# Substitutions in a minibinder against a Sel1 repeat family protein

The target is a Sel1 repeat family protein from Eubacteriales, possibly a single domain of it.

Target sequence: MAIRLFGKHRNKTEKKAEMKYNEGMTFIANGYWDEAFAPICEAAELGHRGATGQLAMMYFFGKGCECNKNEGMRLLKLSAERGNPYSCYAFAALFDNGAAGITAEEAEAMCRIAAEAGVEEAEERLKRGFGNQRQIEKD

Starting binder: MTEEEFFRLAKEKIEKYVETEEERKFFLEIAEDAAKLFKTPQDLKIAFDLAVYLLKQFRAWKESQQ

The two are predicted to dock like this:
């Protein structure tokens, strides 16, 4: 009984991370990106895997913070390494769009993780293979 | 970047991925801001792919709140 009521040993950080993630996503749902940044950042620092991917995208788009593509890439890679399936697909899509620092092996591995989690775009992408970085439209 | 290319790519992603009017507003707000920050055709395609990712993450979060 007491362990259930006070299961805080394992859940304290996770509960705080989830609370901050929900606070940030609620701001985002209402269009308050500037207000969302601090709680999303805190959730990511506490290890929330969804928040890490969300923060990466906020840096990519400059939503709630100044745009920083390098920080966005770093956080996206971290989120994908933590198993966020949407981050895994986004990481593979960046390879296809010529982003530096991503190998074909990494992109394929991440795409397989996303496909196994049910991301349909990743399933389709795997059929084409990852030989070279795909160019998005030539000049 | 041309407005024609932006609208073509936006329409394609909306038709394929967007399910509600709320999602449409969310996607377009992100995509429009991202397109202002990304100035090459390559970056524009990346911006739309990432906006779809954000849309799917938003949808997953909303479903988890029910």
């Amino acid at each position: 009984m007491a362990i259930r009521l006070f299961g805080k040993h394992r859940n304290k950080t996770e509960k705080k991370a989830e609370m901050k993630y929900n606070e940030g996503m609620t701001f985002i749902a209402n269009g308050y990106w500037d207000e969302a940044f601090a709680p999303i950042c805190e959730a990511a620092e506490l290890g929330h895997r969804g928040a890490t991917g969300q923060l990466a995208m906020m840096y990519f788009f400059g939503k709630g913070c100044e745009c920083n593509k390098n920080e966005g890439m770093r956080l996206l890679k971290l989120s994908a390494e933590r198993g966020n399936p949407y981050s895994c697909y986004a990481f593979a899509a960046l390879f296809d769009n010529g982003a530096a620092g991503i190998t074909a092996e990494e992109a394929e591995a991440m795409c397989r993780i996303a496909a196994e989690a049910g991301v349909e775009e990743a399933e389709e992408r795997l059929k084409r293979g990852f030989g070279n970085q795909r160019q998005i439209e030539k000049d | 970047m041309t407005e024609e290319e932006f609208f073509r790519l936006a329409k394609e992603k909306i038709e394929k991925y967007v399910e509600t009017e709320e999602e449409r507003k969310f996607f377009l707000e992100i995509a429009e801001d991202a397109a202002k920050l990304f100035k090459t055709p390559q970056d524009l395609k990346i911006a739309f792919d990432l906006a779809v990712y954000l849309l799917k993450q938003f949808r997953a979060w909303k479903e988890s709140q029910q």

All structures here are computed, and every effect on binding is a prediction drawn from them, not a measurement.

## Alanine 47 to glutamate

Would changing binder alanine 47 to glutamate make predicted binding worse or better than in the starting design, our first baseline?

Result: Worse. Ala47, in helix 3, only grazes target Phe61. Glutamate rests against that ring, but a charge probably suits this nonpolar neighbor poorly.

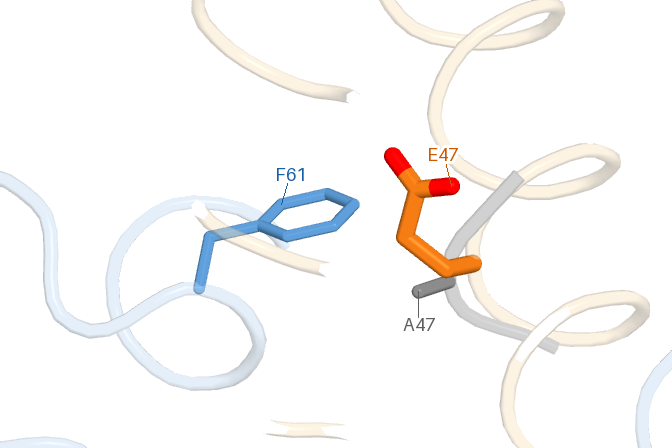
Alanine 47 to glutamate beside target Phe61, with the old side chain gray, the new one orange and target residues blue. Dashes in these pictures mark polar contacts in a single prediction; only those that persist from model to model count as bonds in the text.

## Alanine 51 to methionine

Does alanine 51 to methionine weaken or strengthen the modelled association?

Result: It strengthens it, and this mutant becomes the baseline. Ala51, in helix 3, hardly reaches target Phe61, whereas methionine lies against it, plausibly filling spare room with a flexible, nonpolar chain. Binder Phe26, Leu37 and Ile46 also gain contacts.

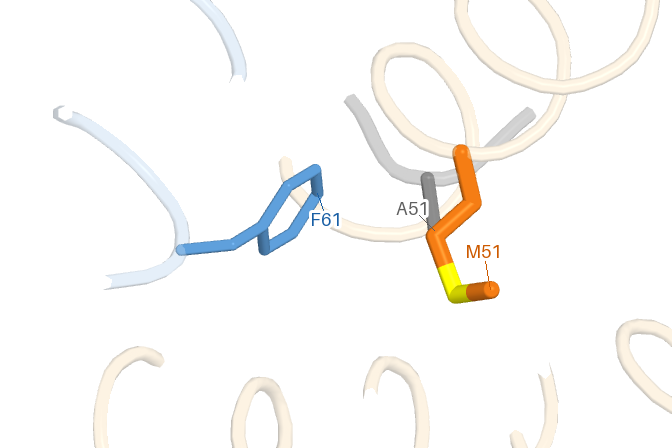
Alanine 51 to methionine, with target Phe61.

## Leucine 50 to arginine

Might the leucine 50 to arginine mutant be expected to bind more poorly?

Result: Yes, far more poorly. From helix 3, Leu50 nestles against target Met57, Phe60 and Phe61. The mutant cannot be placed reliably on the target, likely because this hydrophobic patch cannot accommodate a long, charged side chain.

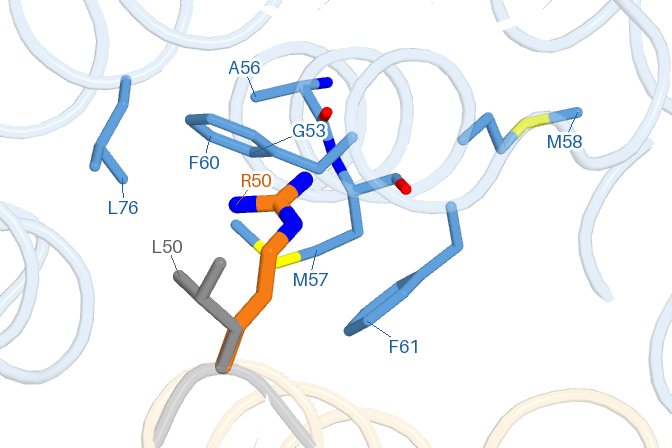
Leucine 50 to arginine, laid onto the earlier design's pose, with target residues including Met57, Phe60 and Phe61.

## Alanine 34 to methionine

Does alanine 34 to methionine give the target a stronger predicted partner than the baseline?

Result: No, a much weaker one. Both side chains touch target Phe61 from helix 2, but with methionine, binder Leu50 and Met51 lose that ring. The added bulk seems to crowd them out.

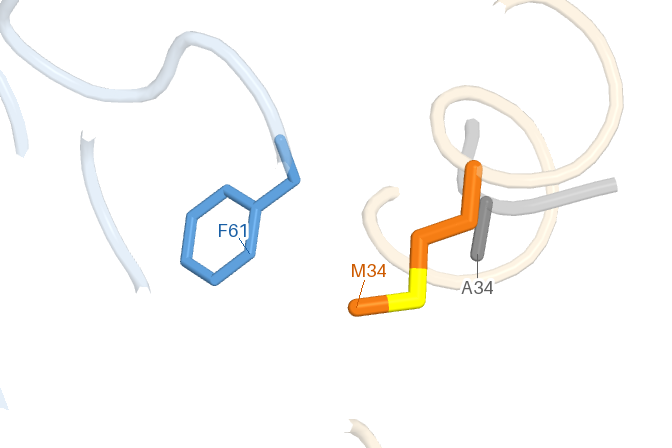
Alanine 34 to methionine, with target Phe61.

## Leucine 50 to valine

Would leucine 50 to valine make computed binding worse or better?

Result: Worse. Valine keeps target Met57 but loses Phe60 and Phe61. Binder Met51 also leaves Phe61, and binder Tyr53 loses its hydrogen bond to target Ser87. The patch apparently needs leucine's reach as well as its hydrophobicity.

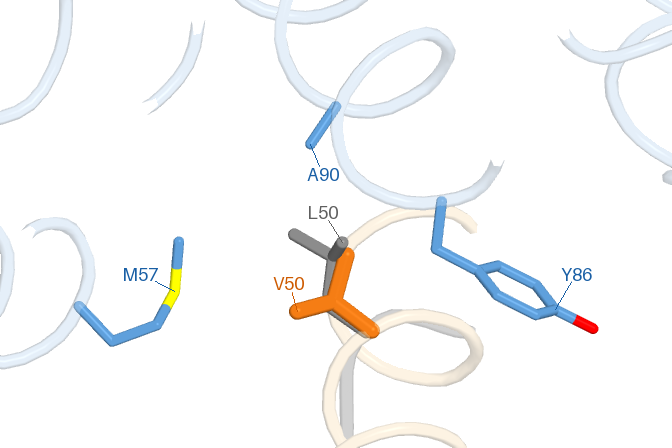
Leucine 50 to valine, with the old binder laid onto the new pose and target Met57, Tyr86 and Ala90 drawn.

## Isoleucine 30 to tyrosine

Is isoleucine 30 to tyrosine predicted to weaken or strengthen the association?

Result: To weaken it. This helix 2 position touches target Trp33, Phe61 and Lys63 either way, while binder Phe26 and Tyr53 lose contacts with target Gly31 and Gly53, respectively. The larger ring may disturb the fit without finding new partners.

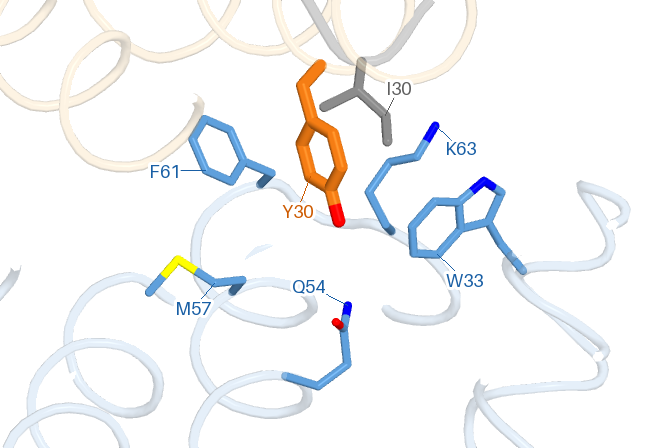
Isoleucine 30 to tyrosine, with target residues including Trp33, Phe61 and Lys63.

## Leucine 54 to histidine

Should we expect poorer binding from leucine 54 to histidine?

Result: Yes, poorer binding is expected. Leu54, in helix 3, sits against target Met57 and Phe61. Histidine keeps Met57 and hydrogen-bonds to target Gln54 but gives up Phe61, suggesting that a polar ring is a poor replacement for aliphatic packing here.

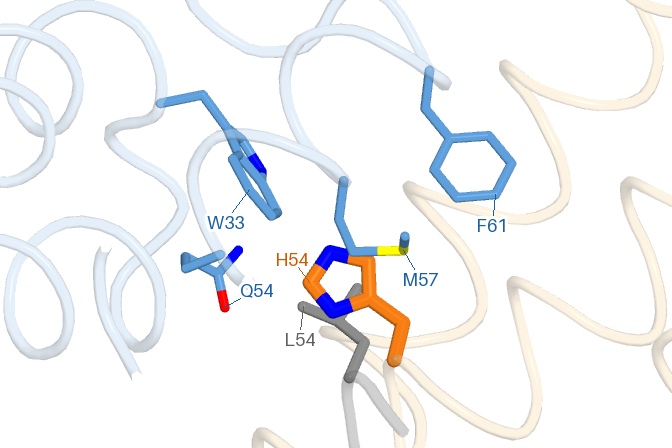
Leucine 54 to histidine, with target Trp33, Gln54, Met57 and Phe61.

## Alanine 34 to leucine

Is the alanine 34 to leucine mutant a stronger partner than the baseline in the model?

Result: No, a far weaker one. Leucine still meets target Phe61, but binder Ile30 loses that ring and binder Leu37 loses target Cys67 and Lys69. As with methionine, the inference is that position 34 has little room.

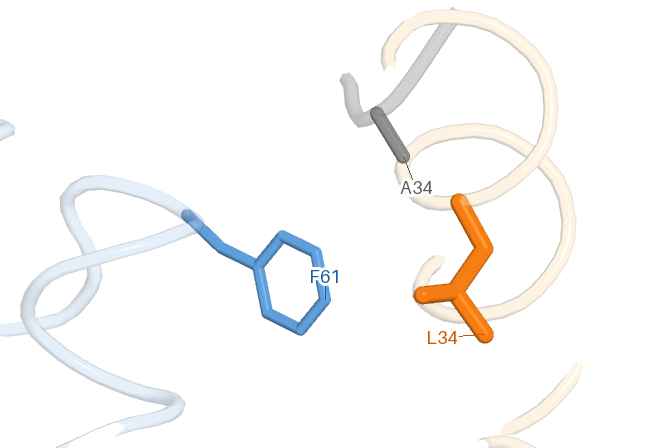
Alanine 34 to leucine, with target Phe61.

## Leucine 54 to phenylalanine

Would leucine 54 to phenylalanine leave predicted binding worse or better?

Result: Worse. Phenylalanine retains target Met57 and Phe61 and adds Trp33 and Gln54, yet binder Leu37 comes away from target Phe61, Cys67 and Lys69. Both rings tried here fall short, so leucine's shape probably matters.

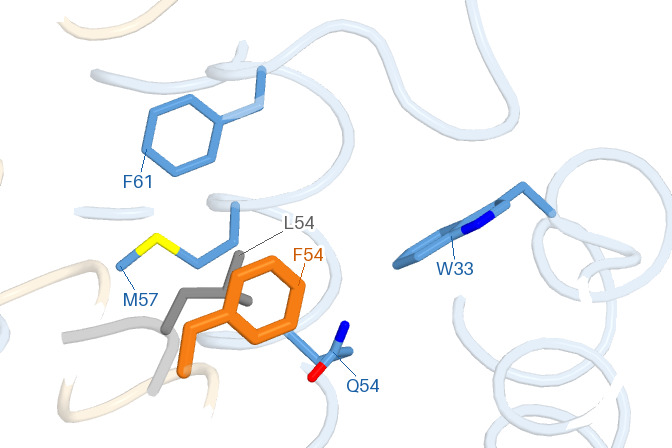
Leucine 54 to phenylalanine, with target Trp33, Gln54, Met57 and Phe61.

## Phenylalanine 58 to methionine

Does phenylalanine 58 to methionine weaken or strengthen the computed association?

Result: It weakens it. Phe58, in helix 3, covers target Ala29. Methionine touches target Ile28 too, but binder Phe26 loses Ile28, and binder Phe38 and Tyr53 each lose a contact. The rigid ring may support the surrounding packing better.

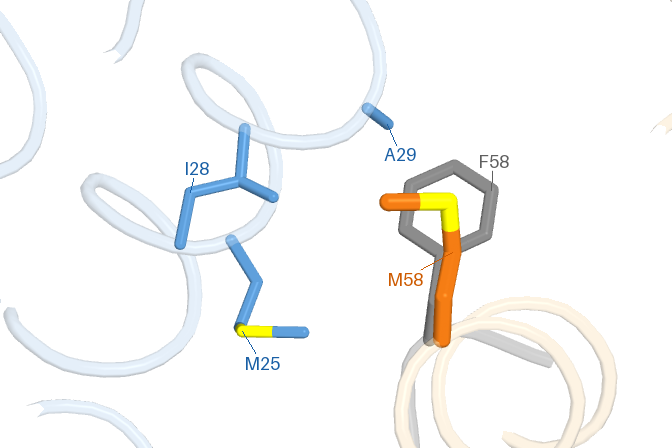
Phenylalanine 58 to methionine, with target Met25, Ile28 and Ala29.

## Isoleucine 46 to methionine

Might isoleucine 46 to methionine be expected to impair binding?

Result: No; it should bind better, and it becomes the baseline. Both residues contact target Leu94 and Asn97 from helix 3, while binder Phe26 trades target Ile28 and Trp33 for Asn30. These contacts do not clearly explain the gain.

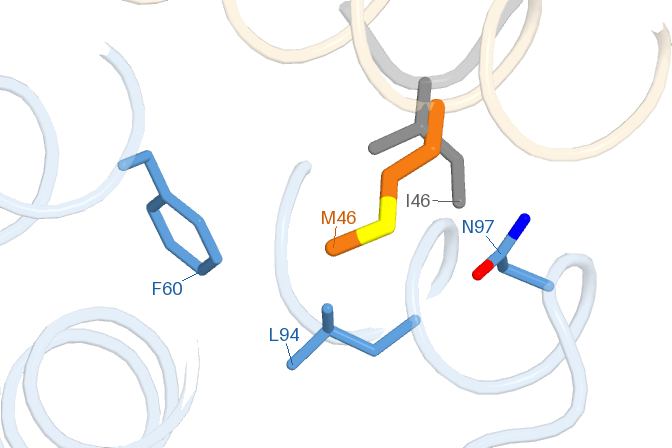
Isoleucine 46 to methionine, with target Phe60, Leu94 and Asn97.

## Alanine 47 to asparagine

Does alanine 47 to asparagine make a stronger predicted partner than the baseline?

Result: No, a weaker one. Like alanine, asparagine only brushes target Phe61, and binder Leu37 loses target Phe61, Cys67 and Lys69. Together with glutamate, this suggests that larger polar groups fit badly here.

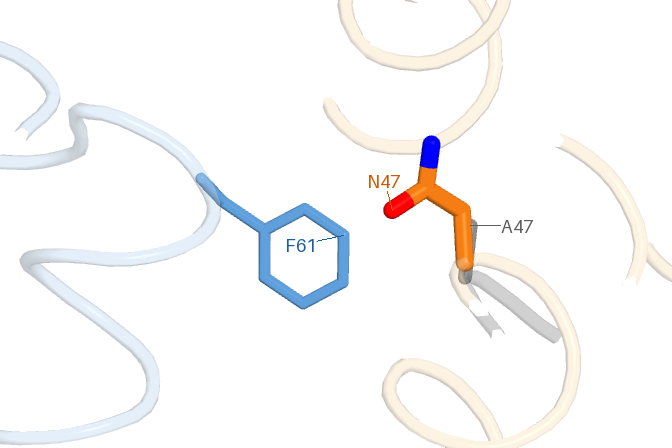
Alanine 47 to asparagine, with target Phe61.

## Lysine 13 to glutamate

Would lysine 13 to glutamate make modelled binding worse or better?

Result: Worse. Lys13, in helix 1, forms a salt bridge with target Glu121. Glutamate finds no lasting partner, and the bridge from binder Lys16 to target Glu120 also goes, although binder Gln57 gains contact with target Gly50. Repulsion from the acidic pair is a likely cause.

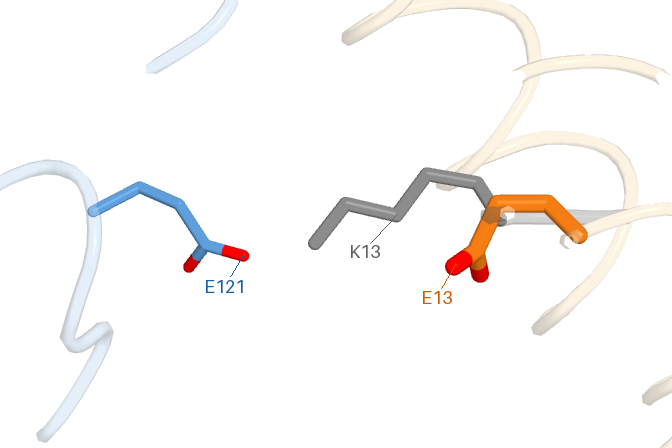
Lysine 13 to glutamate, with target Glu121.

## Tyrosine 53 to alanine

Does tyrosine 53 to alanine weaken or strengthen the predicted association?

Result: It strengthens it greatly, and this mutant is the new baseline. Tyr53, in helix 3, touches target Gly53, Met57, Tyr86, Ser87 and Ala90 and hydrogen-bonds to Ser87. Alanine keeps only Tyr86, and binder Gln57 loses a hydrogen bond to target Gln54. However, binder Val52, Lys56 and Gln57 now reach target Tyr89, Val119 and Gly50, respectively. Removing the ring may let the helix settle closer.

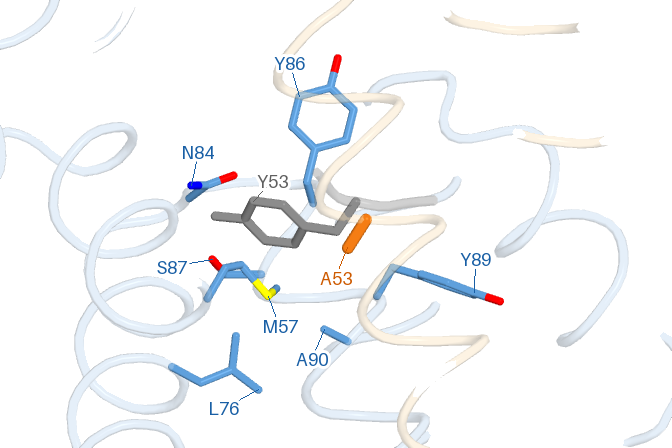
Tyrosine 53 to alanine, with target residues including Met57, Tyr86, Ser87 and Ala90.

## Glutamine 42 to lysine

Is glutamine 42 to lysine expected to bind more poorly?

Result: No; binding should be similar, and the baseline stands. Both residues, early in helix 3, touch target Asn97 and hydrogen-bond to its backbone. The mutant adds a bond to Asn97 through its own backbone, perhaps offset by binder Met46 losing target Leu94.

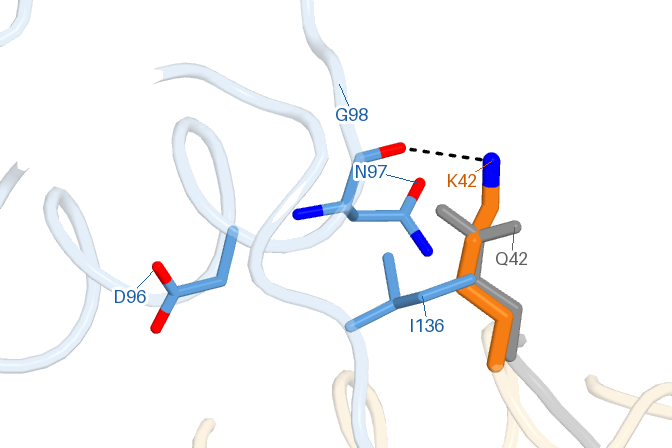
Glutamine 42 to lysine, with target residues including Asp96, Asn97 and Gly98.

## Tyrosine 17 to lysine

Does tyrosine 17 to lysine offer a stronger computed partner than the baseline?

Result: No, a much weaker one. Lysine replaces a hydrogen bond from helix 1 to target Glu121 with a salt bridge, but binder Lys13 and Lys16 lose theirs, and binder Ile30 leaves target Lys63. New contacts from binder Phe26 and Leu50 do not compensate. Three clustered lysines may repel one another or compete for the same acids.

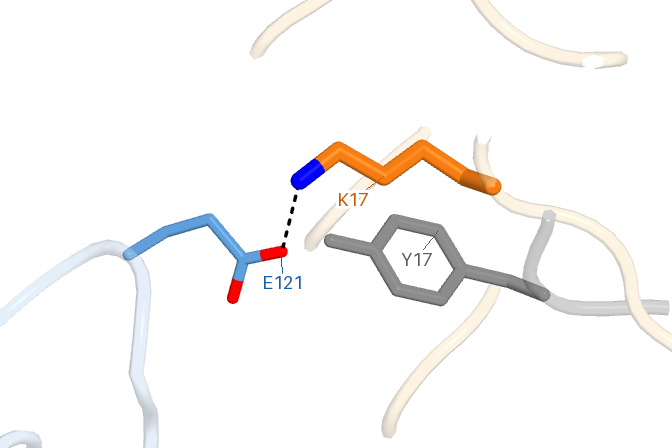
Tyrosine 17 to lysine, with the old binder laid onto the new pose and target Glu121 drawn.

## Leucine 37 to tyrosine

Would leucine 37 to tyrosine make predicted binding worse or better?

Result: Neither, so leucine stays. Tyrosine preserves this helix 2 position's contacts with target Phe61 and Cys67 and its backbone hydrogen bond to target Lys69, while binder Met46 gains target Phe60. There appears to be room for a ring, but little reward.

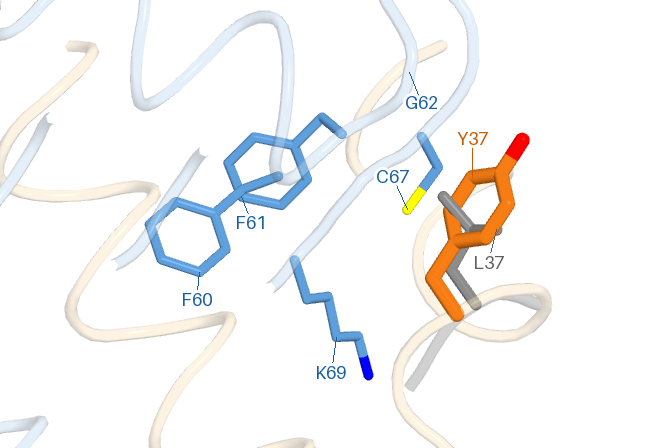
Leucine 37 to tyrosine, with target residues including Phe61, Cys67 and Lys69.

## Tryptophan 61 to methionine

Does tryptophan 61 to methionine weaken or strengthen the modelled association?

Result: It weakens it sharply. Trp61, late in helix 3, spans target Tyr21, Met25, Thr26 and Ala29 and hydrogen-bonds to Asn22. Methionine keeps only Met25, and binder Gln65 loses its own bond to Asn22. The indole's broad face and hydrogen-bond donor probably anchor this end.

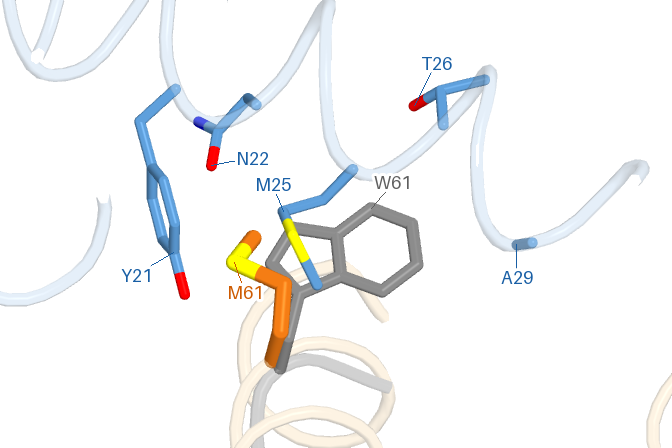
Tryptophan 61 to methionine, with target Tyr21, Asn22, Met25, Thr26 and Ala29.

## The resulting design

The best design carries alanine 51 to methionine, isoleucine 46 to methionine and tyrosine 53 to alanine. Its interface is confidently modelled, and it is predicted to bind far better than the starting binder.

Final binder: MTEEEFFRLAKEKIEKYVETEEERKFFLEIAEDAAKLFKTPQDLKMAFDLMVALLKQFRAWKESQQ

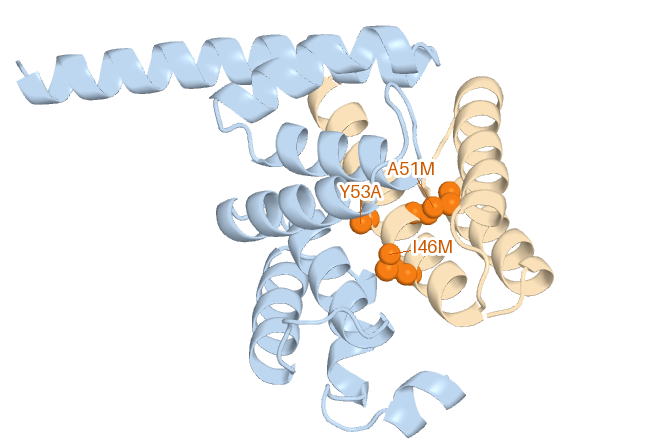
The whole final complex, with the target pale blue, the binder pale orange and the side chains that differ from the start as orange spheres.

## What does this target want from a binder?

The predictions favor closely fitted nonpolar side chains around target Met57, Phe60 and Phe61: isoleucine at binder position 30, leucine at 50 and 54, and methionine at 51. Methionine is also preferred at 46, beside target Leu94. Toward the end of helix 3, they favor binder Phe58 and especially Trp61 against the target stretch from Tyr21 to Ala29. Binder Lys13, Lys16 and Tyr17 supply complementary partners for target Glu120 and Glu121.

Alanine is favored at binder positions 34, 47 and 53, while 37 tolerates tyrosine and 42 tolerates lysine. The models argue against bulk at 34 and 53, rings at 30 and 54, polar groups at 47, a charged or shorter residue at 50, an acid at 13 and another lysine at 17. Throughout, a side chain's own contacts appear to count only alongside what it lets its neighbors do.